How does an antibody grip a surface made largely of loops, where acidic side chains, lysines and exposed backbone leave little greasy area to bury? That is the problem posed by our target, a bacterial ABM domain-containing protein. Every structure and outcome here is computed, by comparing predicted interfaces, and none is measured.

Here is the target: MTTLFVRHEVSDYTSWRKIYDAFHQVQKANGVTAEAVYRATDNPNDITVTHEFATLEAAQAFSKLEELKAAMSKGGVLGTPTVWFANKT

And here is the starting antibody Fv: VH: QVQLVQSGAEVKKPGSSVKVSCKASGYSFTTGNISWVRQAPGQGLEYLGIIGLRSGATNYNEKFKGRVTITADKSTSTAYMELSSLRSEDTAVYYCARDYYDGGNKDNILEVWGQGTMVTVSS VL: DVVMTQSPLSLPVTLGQPASISCRSSQSLDDDDEYGTLYWFQQRPGQSPRRLIYENSKRDSGVPDRFSGSGSGTDFTLKISRVEAEDVGVYYCMQSFEFPRTFGQGTKLEIK

A model of the two together, with the target as the first chain:
Amino acid sequence: MTTLFVRHEVSDYTSWRKIYDAFHQVQKANGVTAEAVYRATDNPNDITVTHEFATLEAAQAFSKLEELKAAMSKGGVLGTPTVWFANKT
Amino acid sequence: QVQLVQSGAEVKKPGSSVKVSCKASGYSFTTGNISWVRQAPGQGLEYLGIIGLRSGATNYNEKFKGRVTITADKSTSTAYMELSSLRSEDTAVYYCARDYYDGGNKDNILEVWGQGTMVTVSS
Amino acid sequence: DVVMTQSPLSLPVTLGQPASISCRSSQSLDDDDEYGTLYWFQQRPGQSPRRLIYENSKRDSGVPDRFSGSGSGTDFTLKISRVEAEDVGVYYCMQSFEFPRTFGQGTKLEIK
């Protein structure tokens, strides 16, 4: 079980969340088995997202999708997201 | 009182650049965002882009990506918009506007506007 | 990008009468959440834009109650129940559903 972590600031959470939710079909089609959204307690527009995958290779492929890059821009993501991978223990 | 005061009008030649300033007062400059919007004479409003004041991270309207750069200087509470490779079509009033947020409240999107800066591009 | 289309573009109104401005989006601005993404702005002659309505129908502080916003999906309306002389200007709708934010073309309200 590999988890993809994505952290970024957004311009407006509710606008971002609408685009994020609309992306669920693409997530499922690309092997996301579970997801969660976290809002930083000291800055609720500082967002961390988790996506779980069966393999590291699936997580890496998802993180590189052009569809994901386009969705982030439309969702008002600011700058370049911080991305990392970890195995669930 | 939250206020945004912009730099004065500019006359530029095609091919040059312009940098418009937007000085904020009456709130903490390190919270929220600043957006930039323009209006050509007799025309509607067009969104250029946004900067997050905490991180300095930006997002731009793709129409202007590569020509527009938005920055901020926390020490002077001032945001800047620079537009390069100017064309006559870039003649417009340029506005800054505040996007303040305070824990998920979104009622601050484009709530406060600067007075506008006329940029005229002519040969 | 989401295209916002306003009608009418020119709106002459008799003082004291109602006015109605339509705004249509190229895609639905609805989803399953409870927040609106449609905004209305007023620009009086020679002034910066002023926000009137946020989240489809919520009136900003200091905006007279003769202004009201309504609508969902792709169809939105700004109404002024009794037009006053100070209401002269251009009105814009804007979506914040997806980036970039986009505005309608504007509706110029005049007293005839």
């Amino acid at each position: 079980m590999t988890t993809l972590f994505v952290r970024h600031e957004v311009s407006d959470y509710t606008s971002w969340r609408k685009i994020y939710d609309a992306f669920h079909q693409v997530q499922k089609a690309n092997g996301v088995t579970a997801e969660a959204v976290y809002r930083a307690t000291d800055n609720p527009n500082d967002i961390t997202v988790t996506h779980e995958f069966a393999t590291l290779e699936a997580a890496q492929a998802f993180s590189k999708l052009e569809e994901l890059k386009a969705a982030m821009s439309k969702g008002g993501v600011l700058g370049t997201p911080t991305v990392w991978f970890a195995n669930k223990t | 009182q939250v206020q945004l005061v912009q730099s004065g009008a500019e006359v530029k030649k095609p091919g040059s650049s312009v940098k418009v300033s937007c000085k904020a007062s009456g709130y903490s400059f390190t919270t929220g965002n600043i957006s930039w919007v323009r209006q050509a004479p007799g025309q509607g409003l067009e969104y250029l882009g946004i900067i997050g004041l905490r991180s300095g991270a930006t997002n731009y309207n793709e129409k202007f990506k590569g020509r527009v750069t938005i920055t901020a200087d926390k020490s002077t509470s001032t945001a800047y918009m620079e537009l390069s490779s100017l064309r006559s079509e870039d003649t417009a009033v340029y506005y800054c506007a505040r996007d303040y947020y305070d824990g998920g409240n979104k009622d601050n999107i484009l709530e406060v506007w600067g007075q506008g800066t006329m940029v005229t591009v002519s040969s | 990008d989401v295209v916002m289309t306003q009608s009418p573009l020119s709106l002459p109104v008799t003082l004291g009468q109602p006015a109605s401005i339509s705004c249509r989006s190229s895609q639905s601005l609805d989803d399953d959440d409870e927040y609106g993404t449609l905004y209305w702005f007023q620009q009086r002659p020679g002034q910066s834009p002023r926000r009137l309505i946020y989240e489809n129908s919520k009136r900003d502080s200091g905006v007279p109650d003769r202004f009201s916003g309504s609508g969902s999906g792709t169809d939105f309306t700004l109404k002024i129940s009794r037009v006053e002389a100070e209401d002269v200007g251009v009105y814009y709708c804007m979506q914040s559903f997806e980036f970039p934010r986009t505005f309608g073309q504007g509706t110029k309200l005049e007293i005839k």

Numbering runs sequentially along each chain, without an antibody scheme. Binder residues carry VH or VL, and unlabelled residues are the target's. Each design is made from the best so far, which I call the parent.

We begin with VL p.Ser96Asp, at a CDR-L3 serine whose backbone hydrogen-bonds to Ser15. If this replacement is applied, predicted binding goes down. No reliable pose emerges, though a carboxylate may sit poorly near Asp12. We keep the parent.

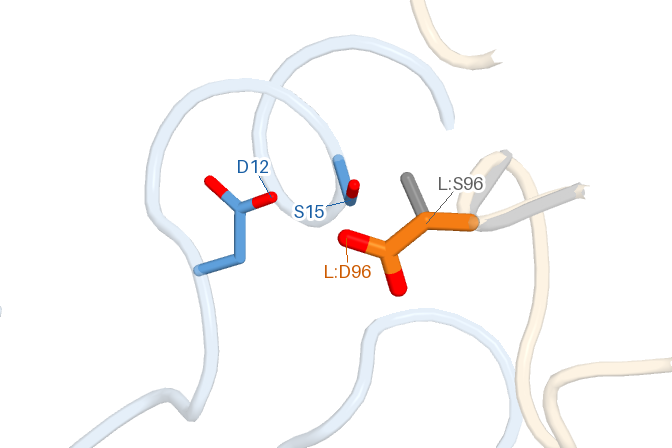
VL p.Ser96Asp is laid onto the parent's pose, with the old side chain gray, the new one orange, and target Asp12 and Ser15 blue. Here and below, any dashes link polar atoms that lie close in one sampled model; a bond that most other predictions lack is treated as absent in the text.

Next, VH p.Thr31Val comes with VH p.Arg54Tyr. The threonine has no steady contact, while the arginine hydrogen-bonds to the backbone of Asp42. Provided both are present, the modelled hold tightens, giving a new parent. The tyrosine lies against Glu9 and Asn43 and hydrogen-bonds to Asp42. Meanwhile, VH Tyr100 meets Asn45, and VH Tyr101 engages Tyr13 and Thr14. Better seating of CDR-H3 may help, but neither replacement can take the credit alone.

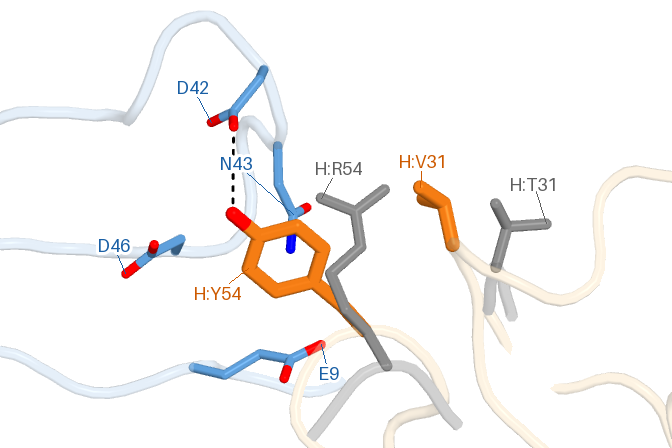
VH p.Arg54Tyr and VH p.Thr31Val are shown with target Glu9, Asp42, Asn43 and Asp46.

Now VH p.Tyr54Arg swaps that tyrosine back, and VH p.Ile109Tyr replaces an isoleucine resting on Asp12. This design is predicted to bind less avidly than the parent. The arginine pairs with Asp46 but approaches the like-charged Arg7, and the new tyrosine hydrogen-bonds to Tyr13 and Asn45. The pose shifts, and CDR-H2 loses its bonds to the backbone of Val77 and Gly79, which may outweigh those gains.

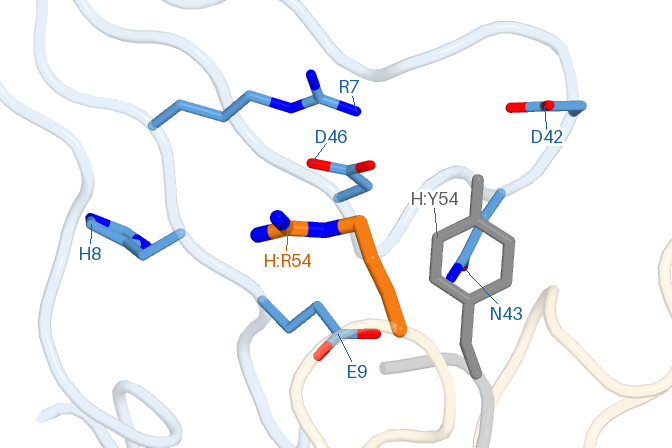
VH p.Tyr54Arg is shown with target residues including Arg7, Glu9, Asp42 and Asp46.

Take VH p.Ser28Thr with VH p.Asp107Asn, where neither original residue steadily touches the target. In a word, the prediction is better, and both are carried forward. The new residues make no steady contact either, while VH Asn33 loses its bond to Ser11 and VL Thr37 leaves Lys18. The contacts do not explain the gain.

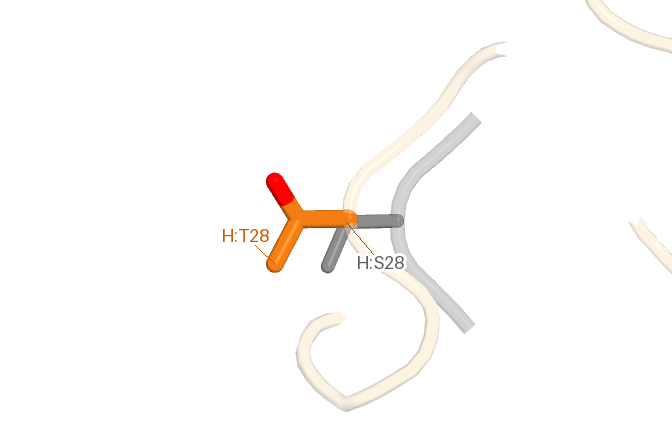
VH p.Ser28Thr is shown with no target residue close enough to draw.

Consider VH p.Asn33Arg with VL p.Asp30Ala. In this parent, the asparagine leans on Ser11 and the aspartate forms a salt bridge with Lys18. Under these replacements, computed binding is far worse. The arginine pairs with Glu9, but the alanine holds Lys18 only through its backbone, and VH Tyr100 and VH Tyr101 lose contacts. A new salt bridge apparently cannot cover those losses.

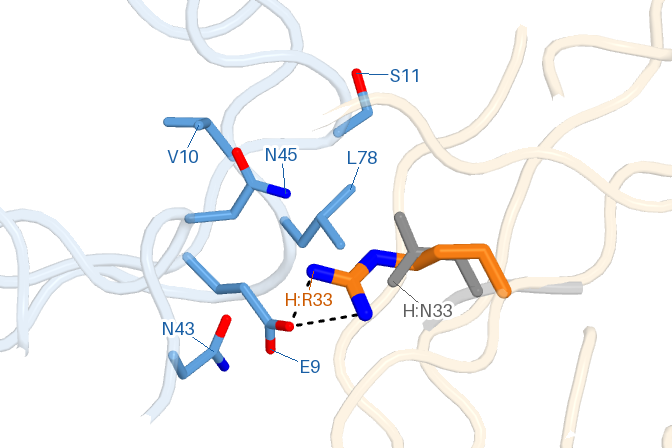
VH p.Asn33Arg is shown with target residues including Glu9, Ser11 and Leu78.

VH p.Ala57Ile changes a CDR-H2 alanine that sits against Leu78. If we apply it, predicted binding falls steeply. There is no trustworthy pose to inspect, but I suspect the space fits a methyl group and little more.

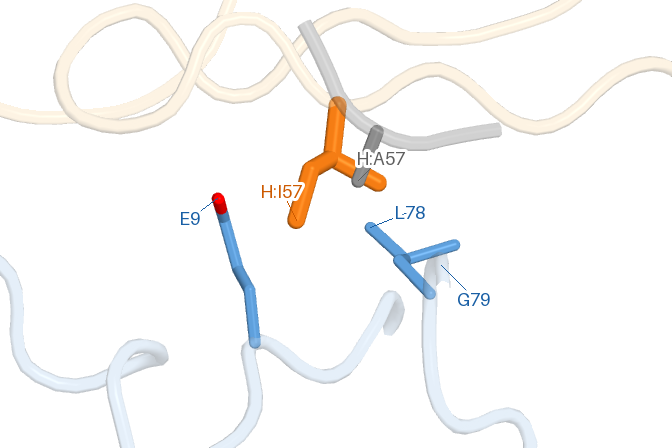
VH p.Ala57Ile is shown with target Glu9, Leu78 and Gly79.

VH p.Thr58Tyr and VH p.Tyr101Val both alter residues that bond backbone to backbone, the threonine with Gly79 and the tyrosine with Ser11 and Tyr13. With both present, the hold is expected to loosen greatly. The binder cannot be placed with confidence. Perhaps these side chains position their backbones, although the two effects cannot be separated here.

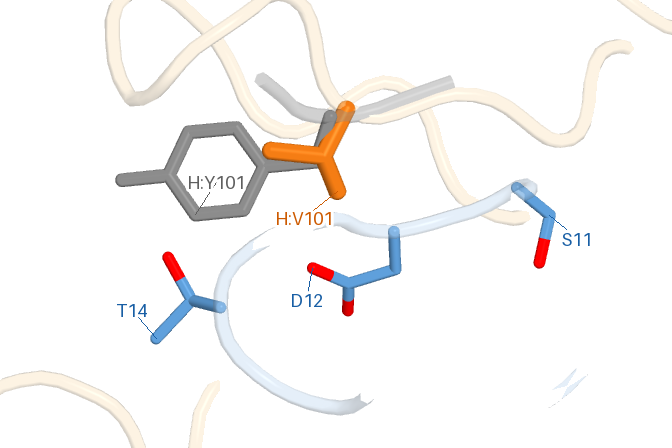
VH p.Tyr101Val is shown with target Ser11, Asp12 and Thr14.

In CDR-L1, VL p.Asp30Ser replaces the salt-bridge partner of Lys18, and VL p.Gly36Glu replaces a glycine that grazes the same lysine. This design is predicted to bind less avidly than the parent. Neither new residue makes steady contact, and VL Tyr35 loses its backbone bond to Lys18. An acid elsewhere in the loop seems to be no substitute.

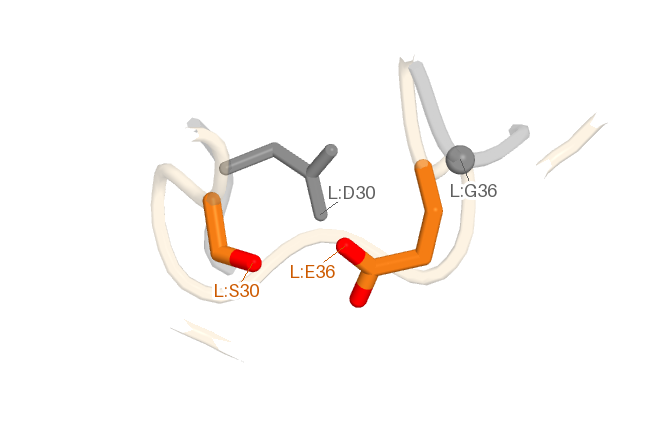
VL p.Asp30Ser and VL p.Gly36Glu are shown with the parent laid onto the new pose and no target residue close enough to draw.

Then we have VH p.Tyr100Leu with VL p.Tyr35Glu. The VH tyrosine contacts Asn43 and Asn45, and the VL tyrosine contacts Thr14 and Lys18. Summed up briefly, the prediction is far worse. The glutamate keeps both partners and adds a hydrogen bond to Thr14, but the leucine makes no lasting contact, and neighbouring VH Tyr101 loses part of its grip. That suggests trouble in CDR-H3, without isolating it.

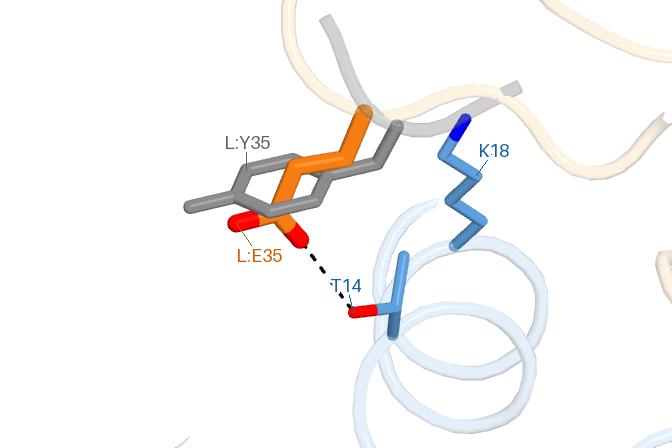
VL p.Tyr35Glu is shown with target Thr14 and Lys18.

VH p.Asp99Ser changes an aspartate that only brushes Ser11. Under this replacement, modelled binding is much worse. No dependable pose results, and so faint a contact cannot explain the drop. The aspartate may instead support the shape of CDR-H3.

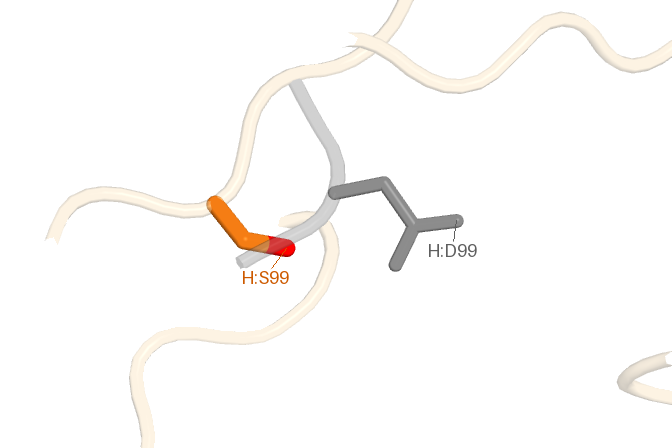
VH p.Asp99Ser is shown with no target residue near enough to draw.

Now we combine VH p.Asp102Ser and VH p.Ile109Arg. The aspartate rests on Pro44 and bonds to Arg39 through its own backbone, while the isoleucine covers Asp12. If both are applied, predicted binding drops sharply. The serine keeps the old contacts and the arginine gains a salt bridge with Asp12, yet VH Tyr101 loses its backbone bonds to Ser11 and Tyr13. Those bonds plausibly matter more than the charge pair.

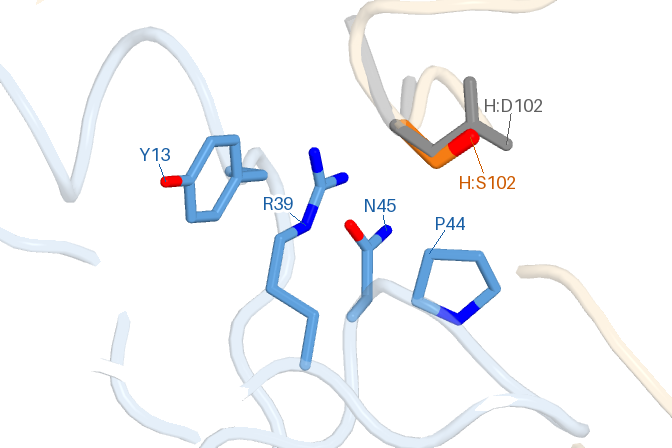
VH p.Asp102Ser is shown with target Tyr13, Arg39, Pro44 and Asn45.

Here is VH p.Tyr54Arg alone, replacing a tyrosine that hydrogen-bonds to Asp42 and lies against Asn43. Provided it is present, the computed hold tightens, and this becomes the parent. The arginine keeps the Asn43 contact and forms a salt bridge with Asp42, which probably suits this acidic patch. So the earlier gain with tyrosine and loss with arginine may reflect their companion replacements, though the background has also changed.

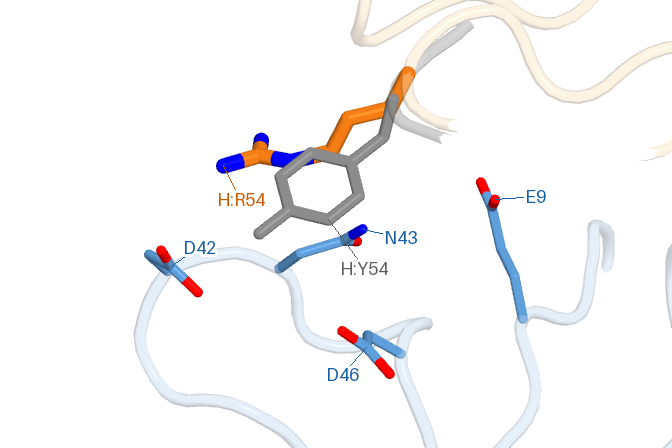
VH p.Tyr54Arg is shown with target Glu9, Asp42, Asn43 and Asp46.

VH p.Asp102Trp returns us to the aspartate that touches Pro44 and Arg39. This design is predicted to bind far less avidly than the parent. No convincing pose is found. The bulky indole may not fit beside Pro44, and since the design with serine here also fares poorly, the negative charge may matter too.

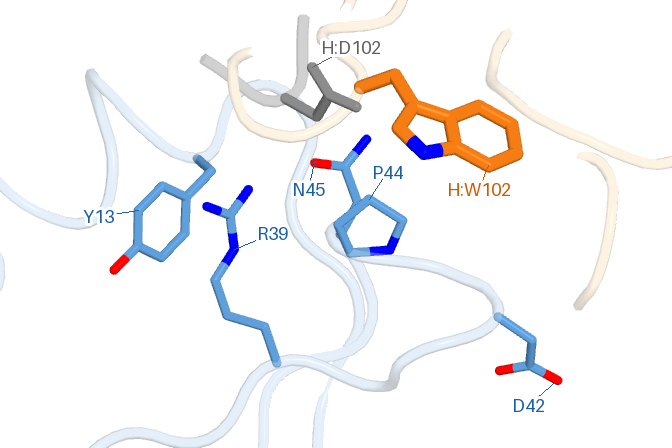
VH p.Asp102Trp is shown with target Tyr13, Arg39, Asp42, Pro44 and Asn45.

In CDR-L3, VL p.Phe97Tyr comes with VL p.Glu98Ser. The phenylalanine lies across Lys18 and Ile19, its backbone bonded to Ser15, and the glutamate rests against Lys74. My one word for this prediction is worse. The tyrosine keeps the packing but loses the bond, the serine only skims Ile19 and Lys74, and VH Tyr101 loses its bond to Tyr13. A looser fit across both loops may be responsible.

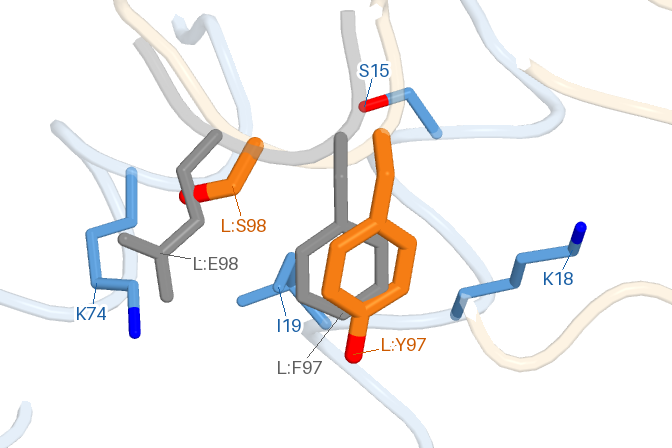
VL p.Phe97Tyr and VL p.Glu98Ser are shown with target Ser15, Lys18, Ile19 and Lys74.

VH p.Tyr101Leu changes the tyrosine that lies over Asp12 and Thr14 while its backbone bonds to Ser11, Tyr13 and Asn45. Under this replacement, expected binding is far worse. As in the design with valine here, the pose is too uncertain to read. An aliphatic side chain may be unable to seat this backbone as the aromatic ring does.

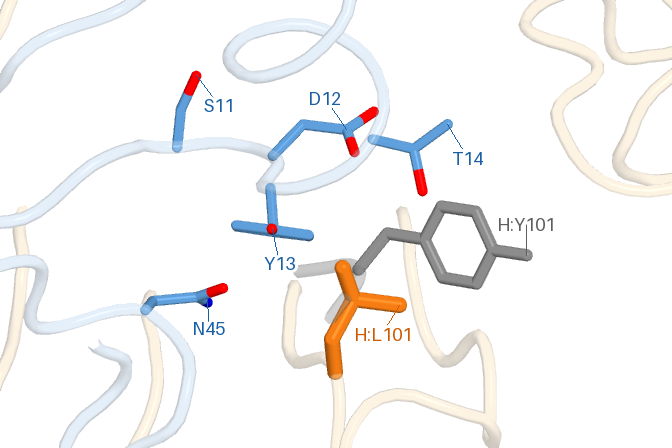
VH p.Tyr101Leu is shown with target Ser11, Asp12, Tyr13, Thr14 and Asn45.

The best design overall is therefore the one made by VH p.Tyr54Arg alone: VH: QVQLVQSGAEVKKPGSSVKVSCKASGYTFTVGNISWVRQAPGQGLEYLGIIGLRSGATNYNEKFKGRVTITADKSTSTAYMELSSLRSEDTAVYYCARDYYDGGNKNNILEVWGQGTMVTVSS VL: DVVMTQSPLSLPVTLGQPASISCRSSQSLDDDDEYGTLYWFQQRPGQSPRRLIYENSKRDSGVPDRFSGSGSGTDFTLKISRVEAEDVGVYYCMQSFEFPRTFGQGTKLEIK

With that arginine restored, it differs from the start only by VH p.Ser28Thr, VH p.Thr31Val and VH p.Asp107Asn. It is predicted to bind far better than the start, with moderate confidence in the interface. None of the three steadily touches the target, so any benefit is presumably indirect, perhaps through loop shape.

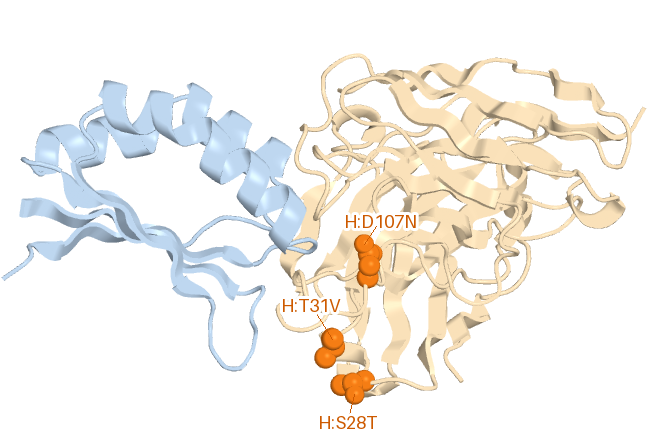
The whole final complex is shown with the target pale blue, the binder pale orange, and side chains that differ from the start as orange spheres.

So what does this target want? The predictions favor a CDR-H3 built around VH Tyr101, its backbone paired with Ser11 and Tyr13. Around it they favor an aromatic VH Tyr100 against Asn45, acidic VH Asp99 and VH Asp102, and nonpolar VH Ile109 over Asp12. In CDR-H2, they favor positive VH Arg54 facing Asp42, small VH Ala57 beside Leu78, and intact bonds to the backbone of Val77 and Gly79. In the light chain, they favor acidic VL Asp30 and VL Glu98 by Lys18 and Lys74, and the ring of VL Phe97 across Lys18 and Ile19. They disfavor added bulk at VH 57 or VH 102, an aliphatic residue at VH 101, aspartate at VL 96, and new salt bridges that come at the cost of backbone hydrogen bonds.